Side-chain edits in a minibinder against a ferritin-like domain protein

The starting design is a 66-residue minibinder that lies across a largely helical surface of its target, a ferritin-like domain-containing protein. All structures are predicted, and all binding outcomes are computed from them rather than measured.

Target sequence: MKVKSLLDLFIHDLSDVYSAEKQITRALPKLVRAASDESLKNAFQQHLEETQGQIERLDQVVESHDELRIMRMKCHALEGLVEEAQELIESTEAGPVRDAGLIGAAQKVEHYEIATYGTLVAMAKKLELNQAAELLAATLAEEKSTDEKLTDIAEKQ

Starting design: SKAEAIIALAAELYGEDPEDMAAWFEVFKKRLRIRLGGDPDGPDPADSEYTAEDFFAFYEKYFAPV

In silico complex, binder last:
Amino acid sequence: MKVKSLLDLFIHDLSDVYSAEKQITRALPKLVRAASDESLKNAFQQHLEETQGQIERLDQVVESHDELRIMRMKCHALEGLVEEAQELIESTEAGPVRDAGLIGAAQKVEHYEIATYGTLVAMAKKLELNQAAELLAATLAEEKSTDEKLTDIAEKQ
Amino acid sequence: SKAEAIIALAAELYGEDPEDMAAWFEVFKKRLRIRLGGDPDGPDPADSEYTAEDFFAFYEKYFAPV
């Protein structure tokens, strides 16, 4: 797809984040198992449930506006972040050091999503896609909340 | 068990690690318990409450790579 308009860019970035969300759901069960601290395990488990809802919400975004579609594509940024998290697990033993690394890896993912959803909300508003803007803002709020939880866990470790 | 057979079949069908597929099946069971109006952390659903095809659709929706 050639990106020539703001709508084209929105469709591209929406499709990219859909790939990102599926990569996150695939990875989260492994993060739950790898974590040692119970608060961290619970945060990952809760986010796994939230991410399933976020995928459904992306479907709702597309259903709300005839102009929108999700294209097949792979989010390369998220692929790299997931790979780094896997390398962390493989190079550490279960315990506090691995947990610190997992929090860092997870926060990078959350900040990628905060940036992505923040720009999607702004684009949706400019394109006057009001339902999309509302739905995407709900996901943005969830990602910010997860980032705050991870910071809280890191500061108490 | 039915769960073990479905996990093995799905792992082979989709080219996935069986351990990963098992973890995704646990997520499926939790979602199914909620859909049936039960406790998300309650006992496993009965074999009659799902099919292999139910899990395949769930996997494709939430876990399959794009």

From binder helix 2 and the preceding loop, E16, E19 and D20 form salt bridges with a basic patch of target R26, K30 and R33, and binder W24 rests against target R26. Binder K30, R31 and K61 pair with target E49, E56 and D59, respectively. Helix 3 sets Y62 and F63 against the target helices, and the binder's tail ends beside target K22.

Design 1. The predicted effect of V27Y is reduced target engagement relative to the start, which remains the reference, meaning the best design so far. In helix 2, valine only grazes target P29, L48 and Q52, whereas tyrosine lies against L48 and E49. Binder F63 loses its packing against target R26, so the larger ring may shift how the binder sits.

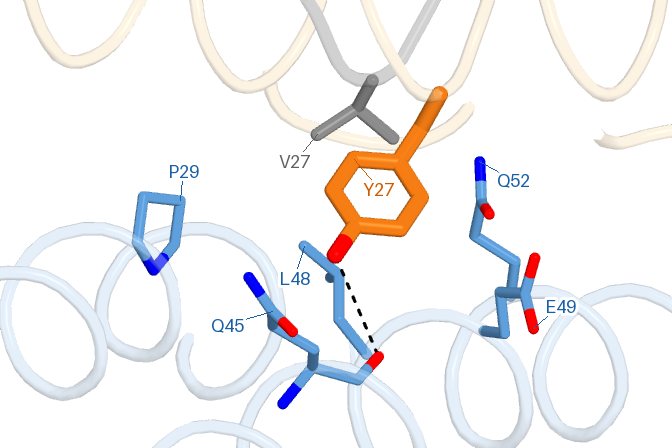
V27Y with target P29, L48, E49 and Q52, showing the old side chain in gray, the new one in orange and target residues in blue. Here and below, any dashes link polar atoms that lie close in one sampled model; a bond that most other predictions lack is treated as absent in the text.

Design 2. As a result of V66Q, predicted affinity rises. The terminal valine touches target Y18, S19, K22 and R72; glutamine keeps S19 and makes a backbone hydrogen bond to R72. A polar residue may suit these mostly polar neighbors. Elsewhere, binder D20 and A23 settle against target P29, and binder D17 pairs with target R33. This design becomes the reference.

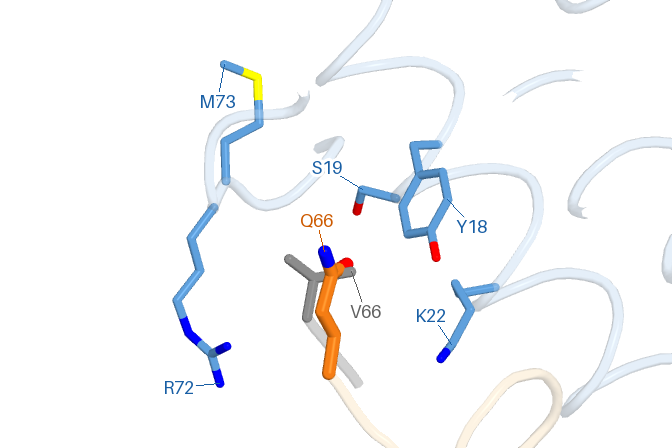
V66Q with target Y18, S19, K22, R72 and M73.

Design 3. The F63W variant is expected to lose much affinity and is set aside. In helix 3, phenylalanine contacts target T25 and Q52. Tryptophan trades Q52 for R26 and P29 and hydrogen-bonds to the T25 backbone, while binder Y62 loses its backbone bond to target T25. The bulkier ring may disturb its neighbor's fit.

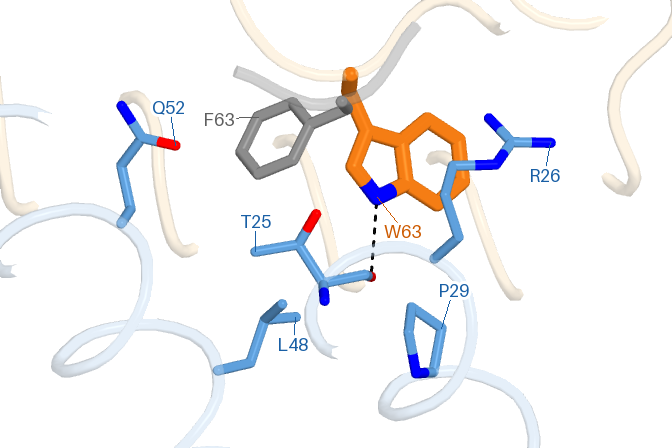
F63W with target T25, R26, P29, L48 and Q52.

Design 4. The prediction is that E16V weakens binding greatly, so the reference stands. The loop glutamate forms a salt bridge with target R26, while valine finds no lasting partner. Losing this charge pair is the likely cause, and the hydrogen bond from binder W24 to the target T25 backbone goes too.

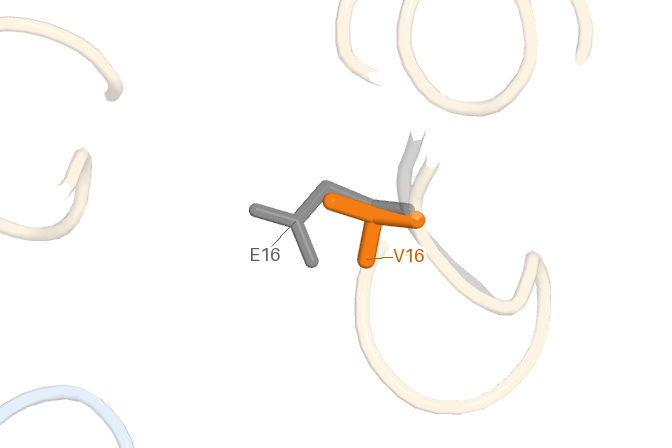
E16V, with the old binder overlaid on the new pose and no target residue near enough to draw.

Design 5. Taken on its own, D39N appears binding-neutral in the model and is not retained. Neither aspartate nor asparagine at this loop position holds a contact with the target, which probably explains why the charge matters little.

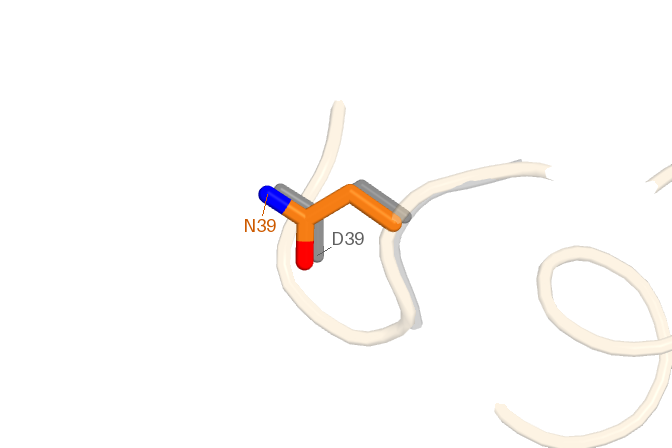
D39N, with no target residue near enough to draw.

Design 6. The computed effect of K30N with K61N is sharply reduced engagement, and both edits are dropped. These binder lysines, in helices 2 and 3, pair with target E49 and D59. With short, neutral asparagines, the binder cannot be placed reliably. Loss of the charge pairs is a plausible cause, though the edits' shares cannot be separated.

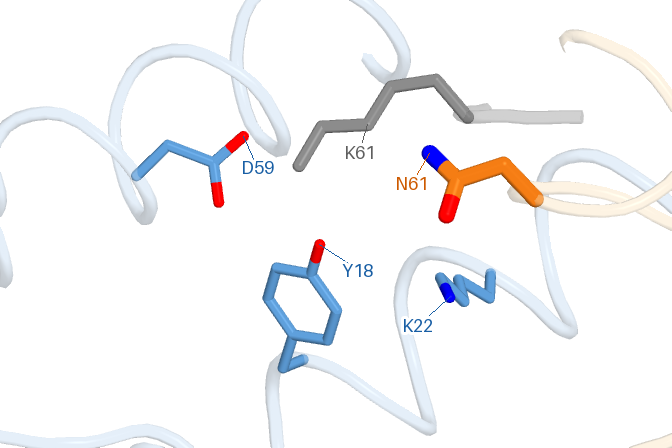
K61N with target Y18, K22 and D59.

Design 7. As a result of D20Y, much predicted affinity is lost, and the reference holds. The helix 2 aspartate rests on target P29 and bridges to target K30 and R33. Tyrosine cannot supply that negative charge, which may account for the loss, but the pose is too uncertain to assign new contacts.

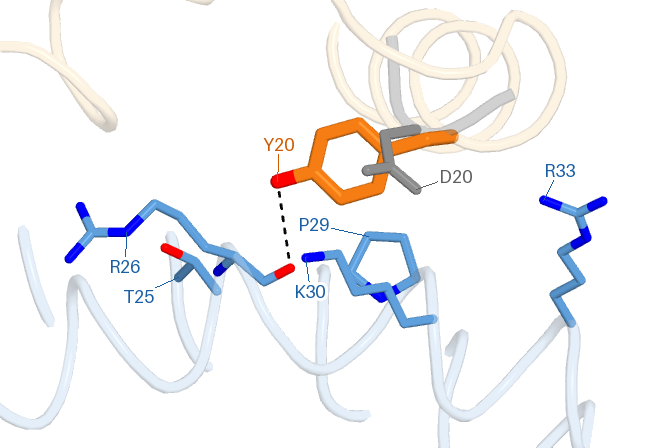
D20Y with target R26, P29, K30 and R33.

Design 8. The variant combining W24Y and E26Q is expected to bind far more weakly and is set aside. In helix 2, W24 hydrogen-bonds to the target T25 backbone and lies against target R26, P29 and L48; tyrosine keeps only P29. Binder E26 merely brushes target Q45, and glutamine has no stable contact. The larger contact change is at position 24, but this design alone cannot apportion the loss.

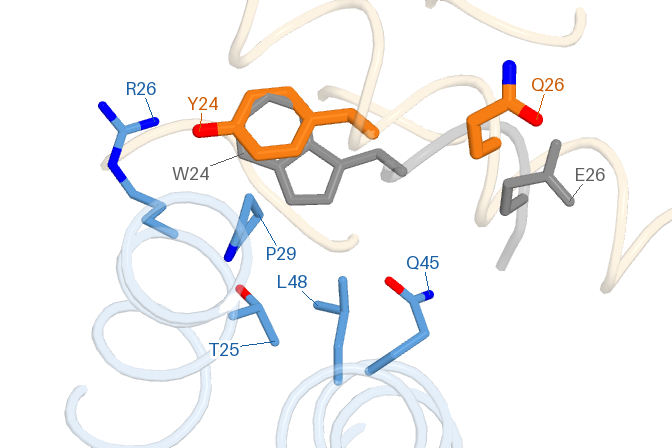
W24Y and E26Q with target T25, R26, P29, Q45 and L48.

Design 9. The prediction is that W24Y alone weakens binding, so tryptophan stays. Tyrosine again retains only target P29, suggesting that the indole's broad face and NH donor both suit this site. The decline is smaller than in design 8, so E26Q appears to add a cost, at least alongside W24Y, that its sparse contacts do not explain.

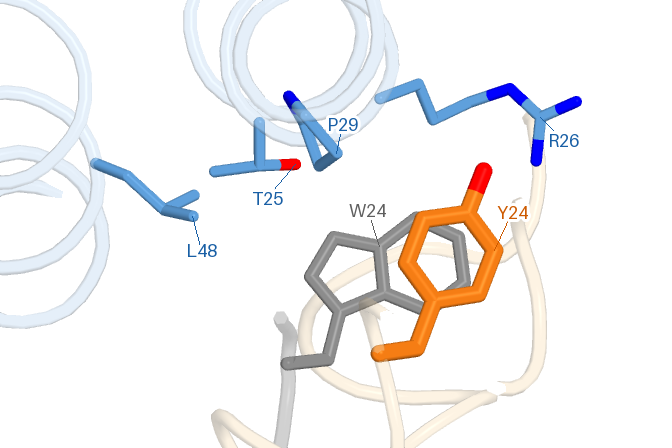
W24Y with target T25, R26, P29 and L48.

Design 10. Taken together, E19Y and P65Y appear to disfavor modelled binding, and neither is kept. In the tail, Y65 extends proline's contact with target R26 to K22, Q23 and K74. In helix 2, Y19 gives up glutamate's salt bridge to target R33, and binder D20 loses its bridge there too. The lost charge pairs may outweigh the added packing, although neither edit is isolated.

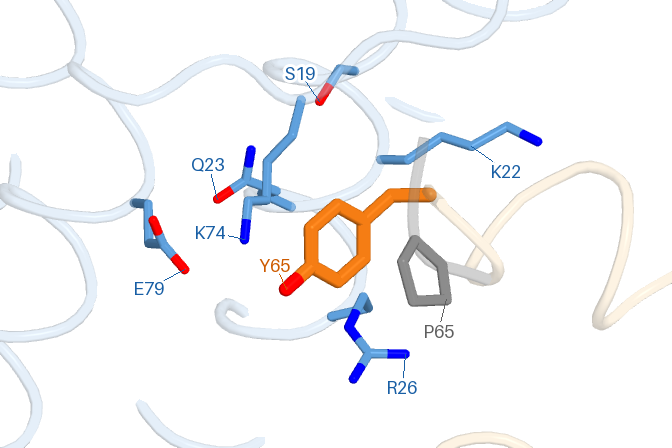
P65Y with target K22, Q23, R26 and K74, the old binder overlaid on the new pose.

Design 11. The predicted effect of D20W is reduced engagement, leaving the reference unchanged. Tryptophan spreads over target P29, K30 and R33 but lacks aspartate's salt bridges. It costs less than the smaller tyrosine does, so missing charge is a likelier common cause than bulk, with tryptophan's packing perhaps compensating in part.

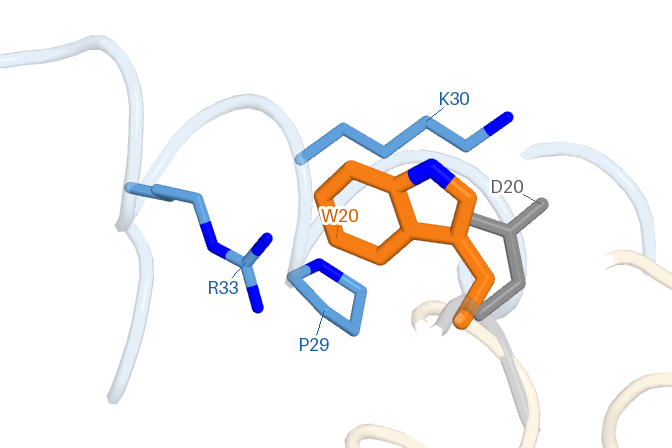
D20W with target P29, K30 and R33, the old binder overlaid on the new pose.

Design 12. As a result of D20Q and E26N, computed affinity falls, and the pair is dropped. Neither helix 2 amide holds on to the target, whereas D20 engages target P29, K30 and R33 and E26 skims target Q45. Binder E19 also parts from target R33. This fits a need for an acid at position 20, though E26N may contribute.

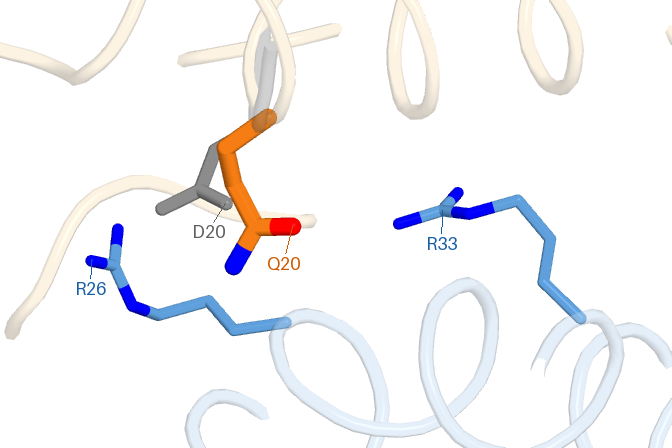
D20Q with target R26 and R33, the old binder overlaid on the new pose.

Design 13. The Y59E variant is predicted to lose a great deal of affinity and is not retained. This helix 3 tyrosine has only marginal contact with target R26, and glutamate has none that persists. Yet binder W24 loses its hold on target T25, R26 and P29. Y59 may therefore support the binder's own packing and help position W24.

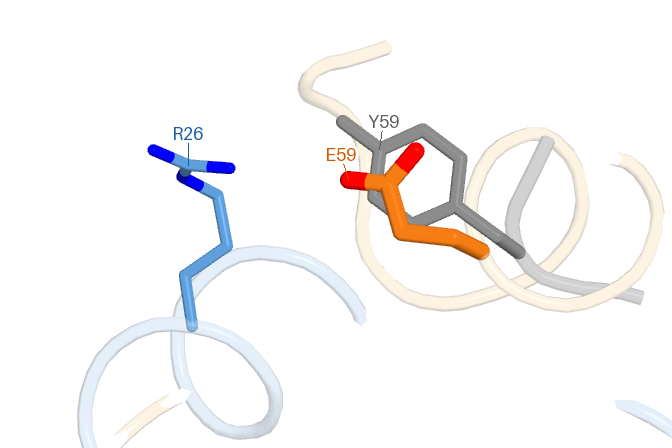
Y59E with target R26.

Design 14. The prediction is that D17N with G38R strengthens binding, and both loop edits enter the reference. N17 exchanges a salt bridge with target R33 for a glancing contact, and position 38 has no stable target contact as glycine or arginine. Binder A23 gains a backbone hydrogen bond to target Q45. These contacts do not clearly explain the gain, and neither edit can be credited alone.

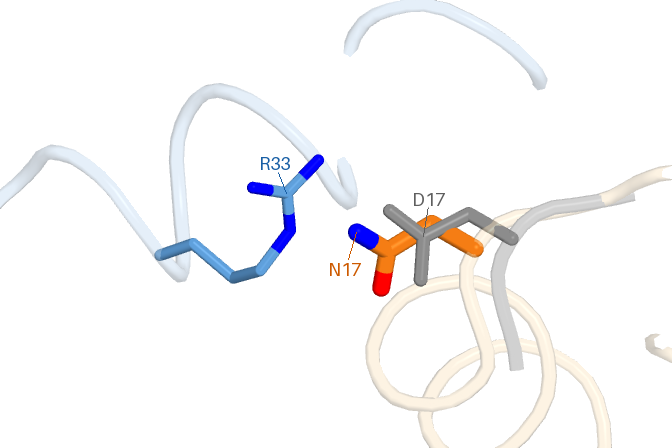
D17N with target R33.

Design 15. Taken on its own, K61E appears to disfavor modelled binding strongly, so lysine stays. The backbone hydrogen bond from this helix 3 position to target K22 survives, but the salt bridge with target D59 gives way to two negative charges close together. Repulsion in place of attraction probably drives the loss.

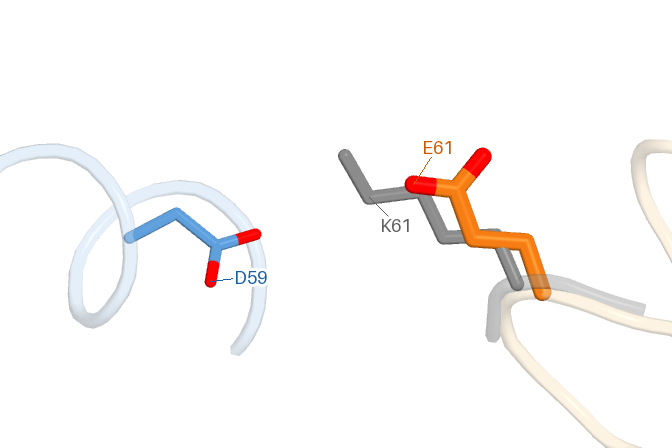
K61E with target D59.

Design 16. With Q66T, predicted engagement is comparable to the reference, which keeps glutamine. Q66 here hydrogen-bonds to target S19 and touches S19 and K22, while threonine keeps only K22. The S19 bond thus seems dispensable, and either polar residue serves at the terminus.

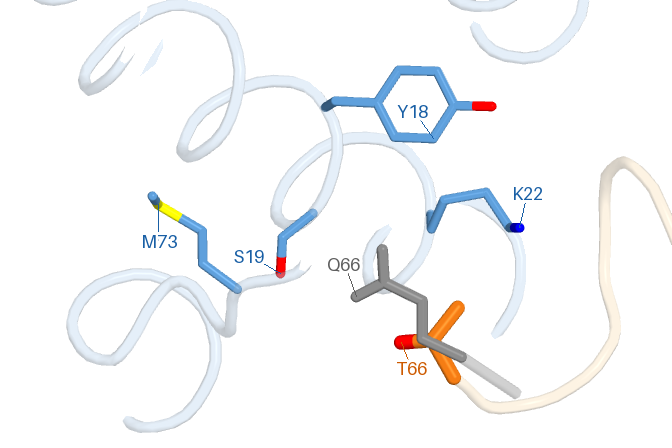
Q66T with target Y18, S19, K22 and M73.

Design 17. As a result of E19D and D20N, predicted affinity drops steeply, and neither edit is kept. Both helix 2 positions disengage, giving up the salt bridges to target K30 and R33 and the packing on target P29 and R33. One edit shortens an acid and the other neutralizes one, so reach, charge or both may matter.

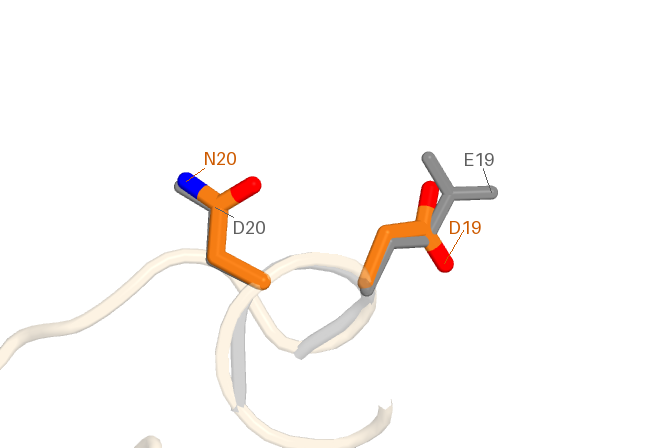
E19D and D20N, with the old binder overlaid on the new pose and no target residue near enough to draw.

Design 18. The A23S variant is expected to gain affinity and becomes the reference. In helix 2, serine preserves alanine's contact with target P29 and its backbone hydrogen bond to target Q45, then adds a side-chain bond to Q45. The small hydroxyl seems to reach a polar partner without disturbing the fit. Binder N17 also settles against target R33.

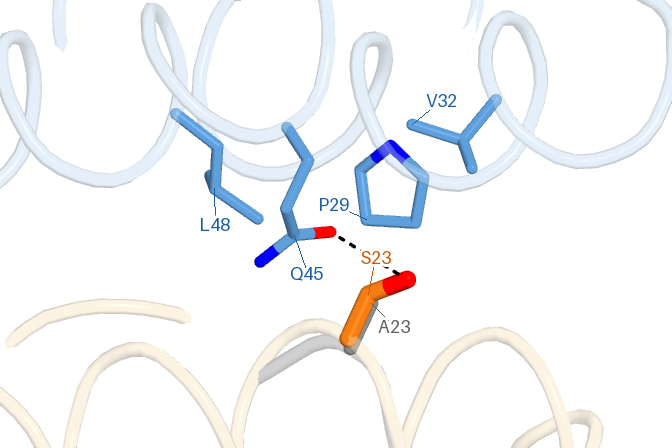
A23S with target P29, V32, Q45 and L48.

Design 18 is the best of the series, with predicted binding far better than that of the start. It carries D17N, A23S, G38R and V66Q.

Final design: SKAEAIIALAAELYGENPEDMASWFEVFKKRLRIRLGRDPDGPDPADSEYTAEDFFAFYEKYFAPQ

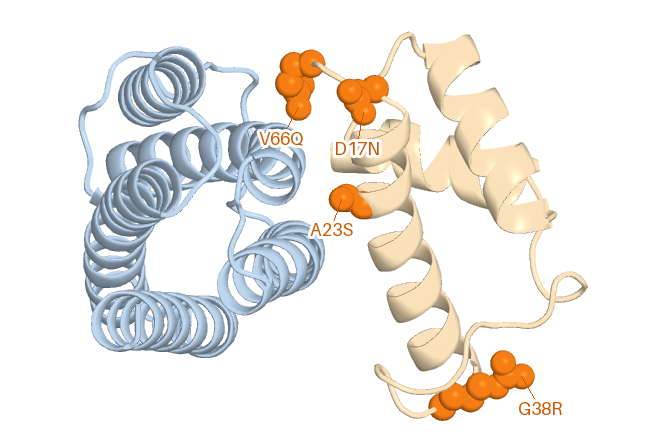
The final complex, with the target in pale blue, the binder in pale orange and side chains that differ from the start as orange spheres.

The predictions favor a binder that matches the charges on both sides of this site. Acids at binder positions 16 and 20, and probably glutamate at 19, suit the basic patch of target R26, K30 and R33. Basic residues at binder positions 30, 31 and 61 complement target E49, E56 and D59, although only 61 is edited alone and 31 is never varied. The final model does not retain the salt bridges of binder E19 and K61, so individual pairings are less certain than the overall pattern.

Between these charged regions, the models favor tryptophan at binder position 24 against target R26, P29 and L48, and phenylalanine at 63, beside the unvaried Y62 and with Y59 as likely support. Small side chains suit the middle of helix 2: serine at 23 to bond with target Q45, and valine at 27. Glutamine or threonine suits position 66, while N17 and R38 are supported only as a pair. The predictions argue against removing the acids at 16 and 20, placing an acid opposite target D59, shrinking the ring at 24, or enlarging 27 or 63, even when the larger residue touches more of the target.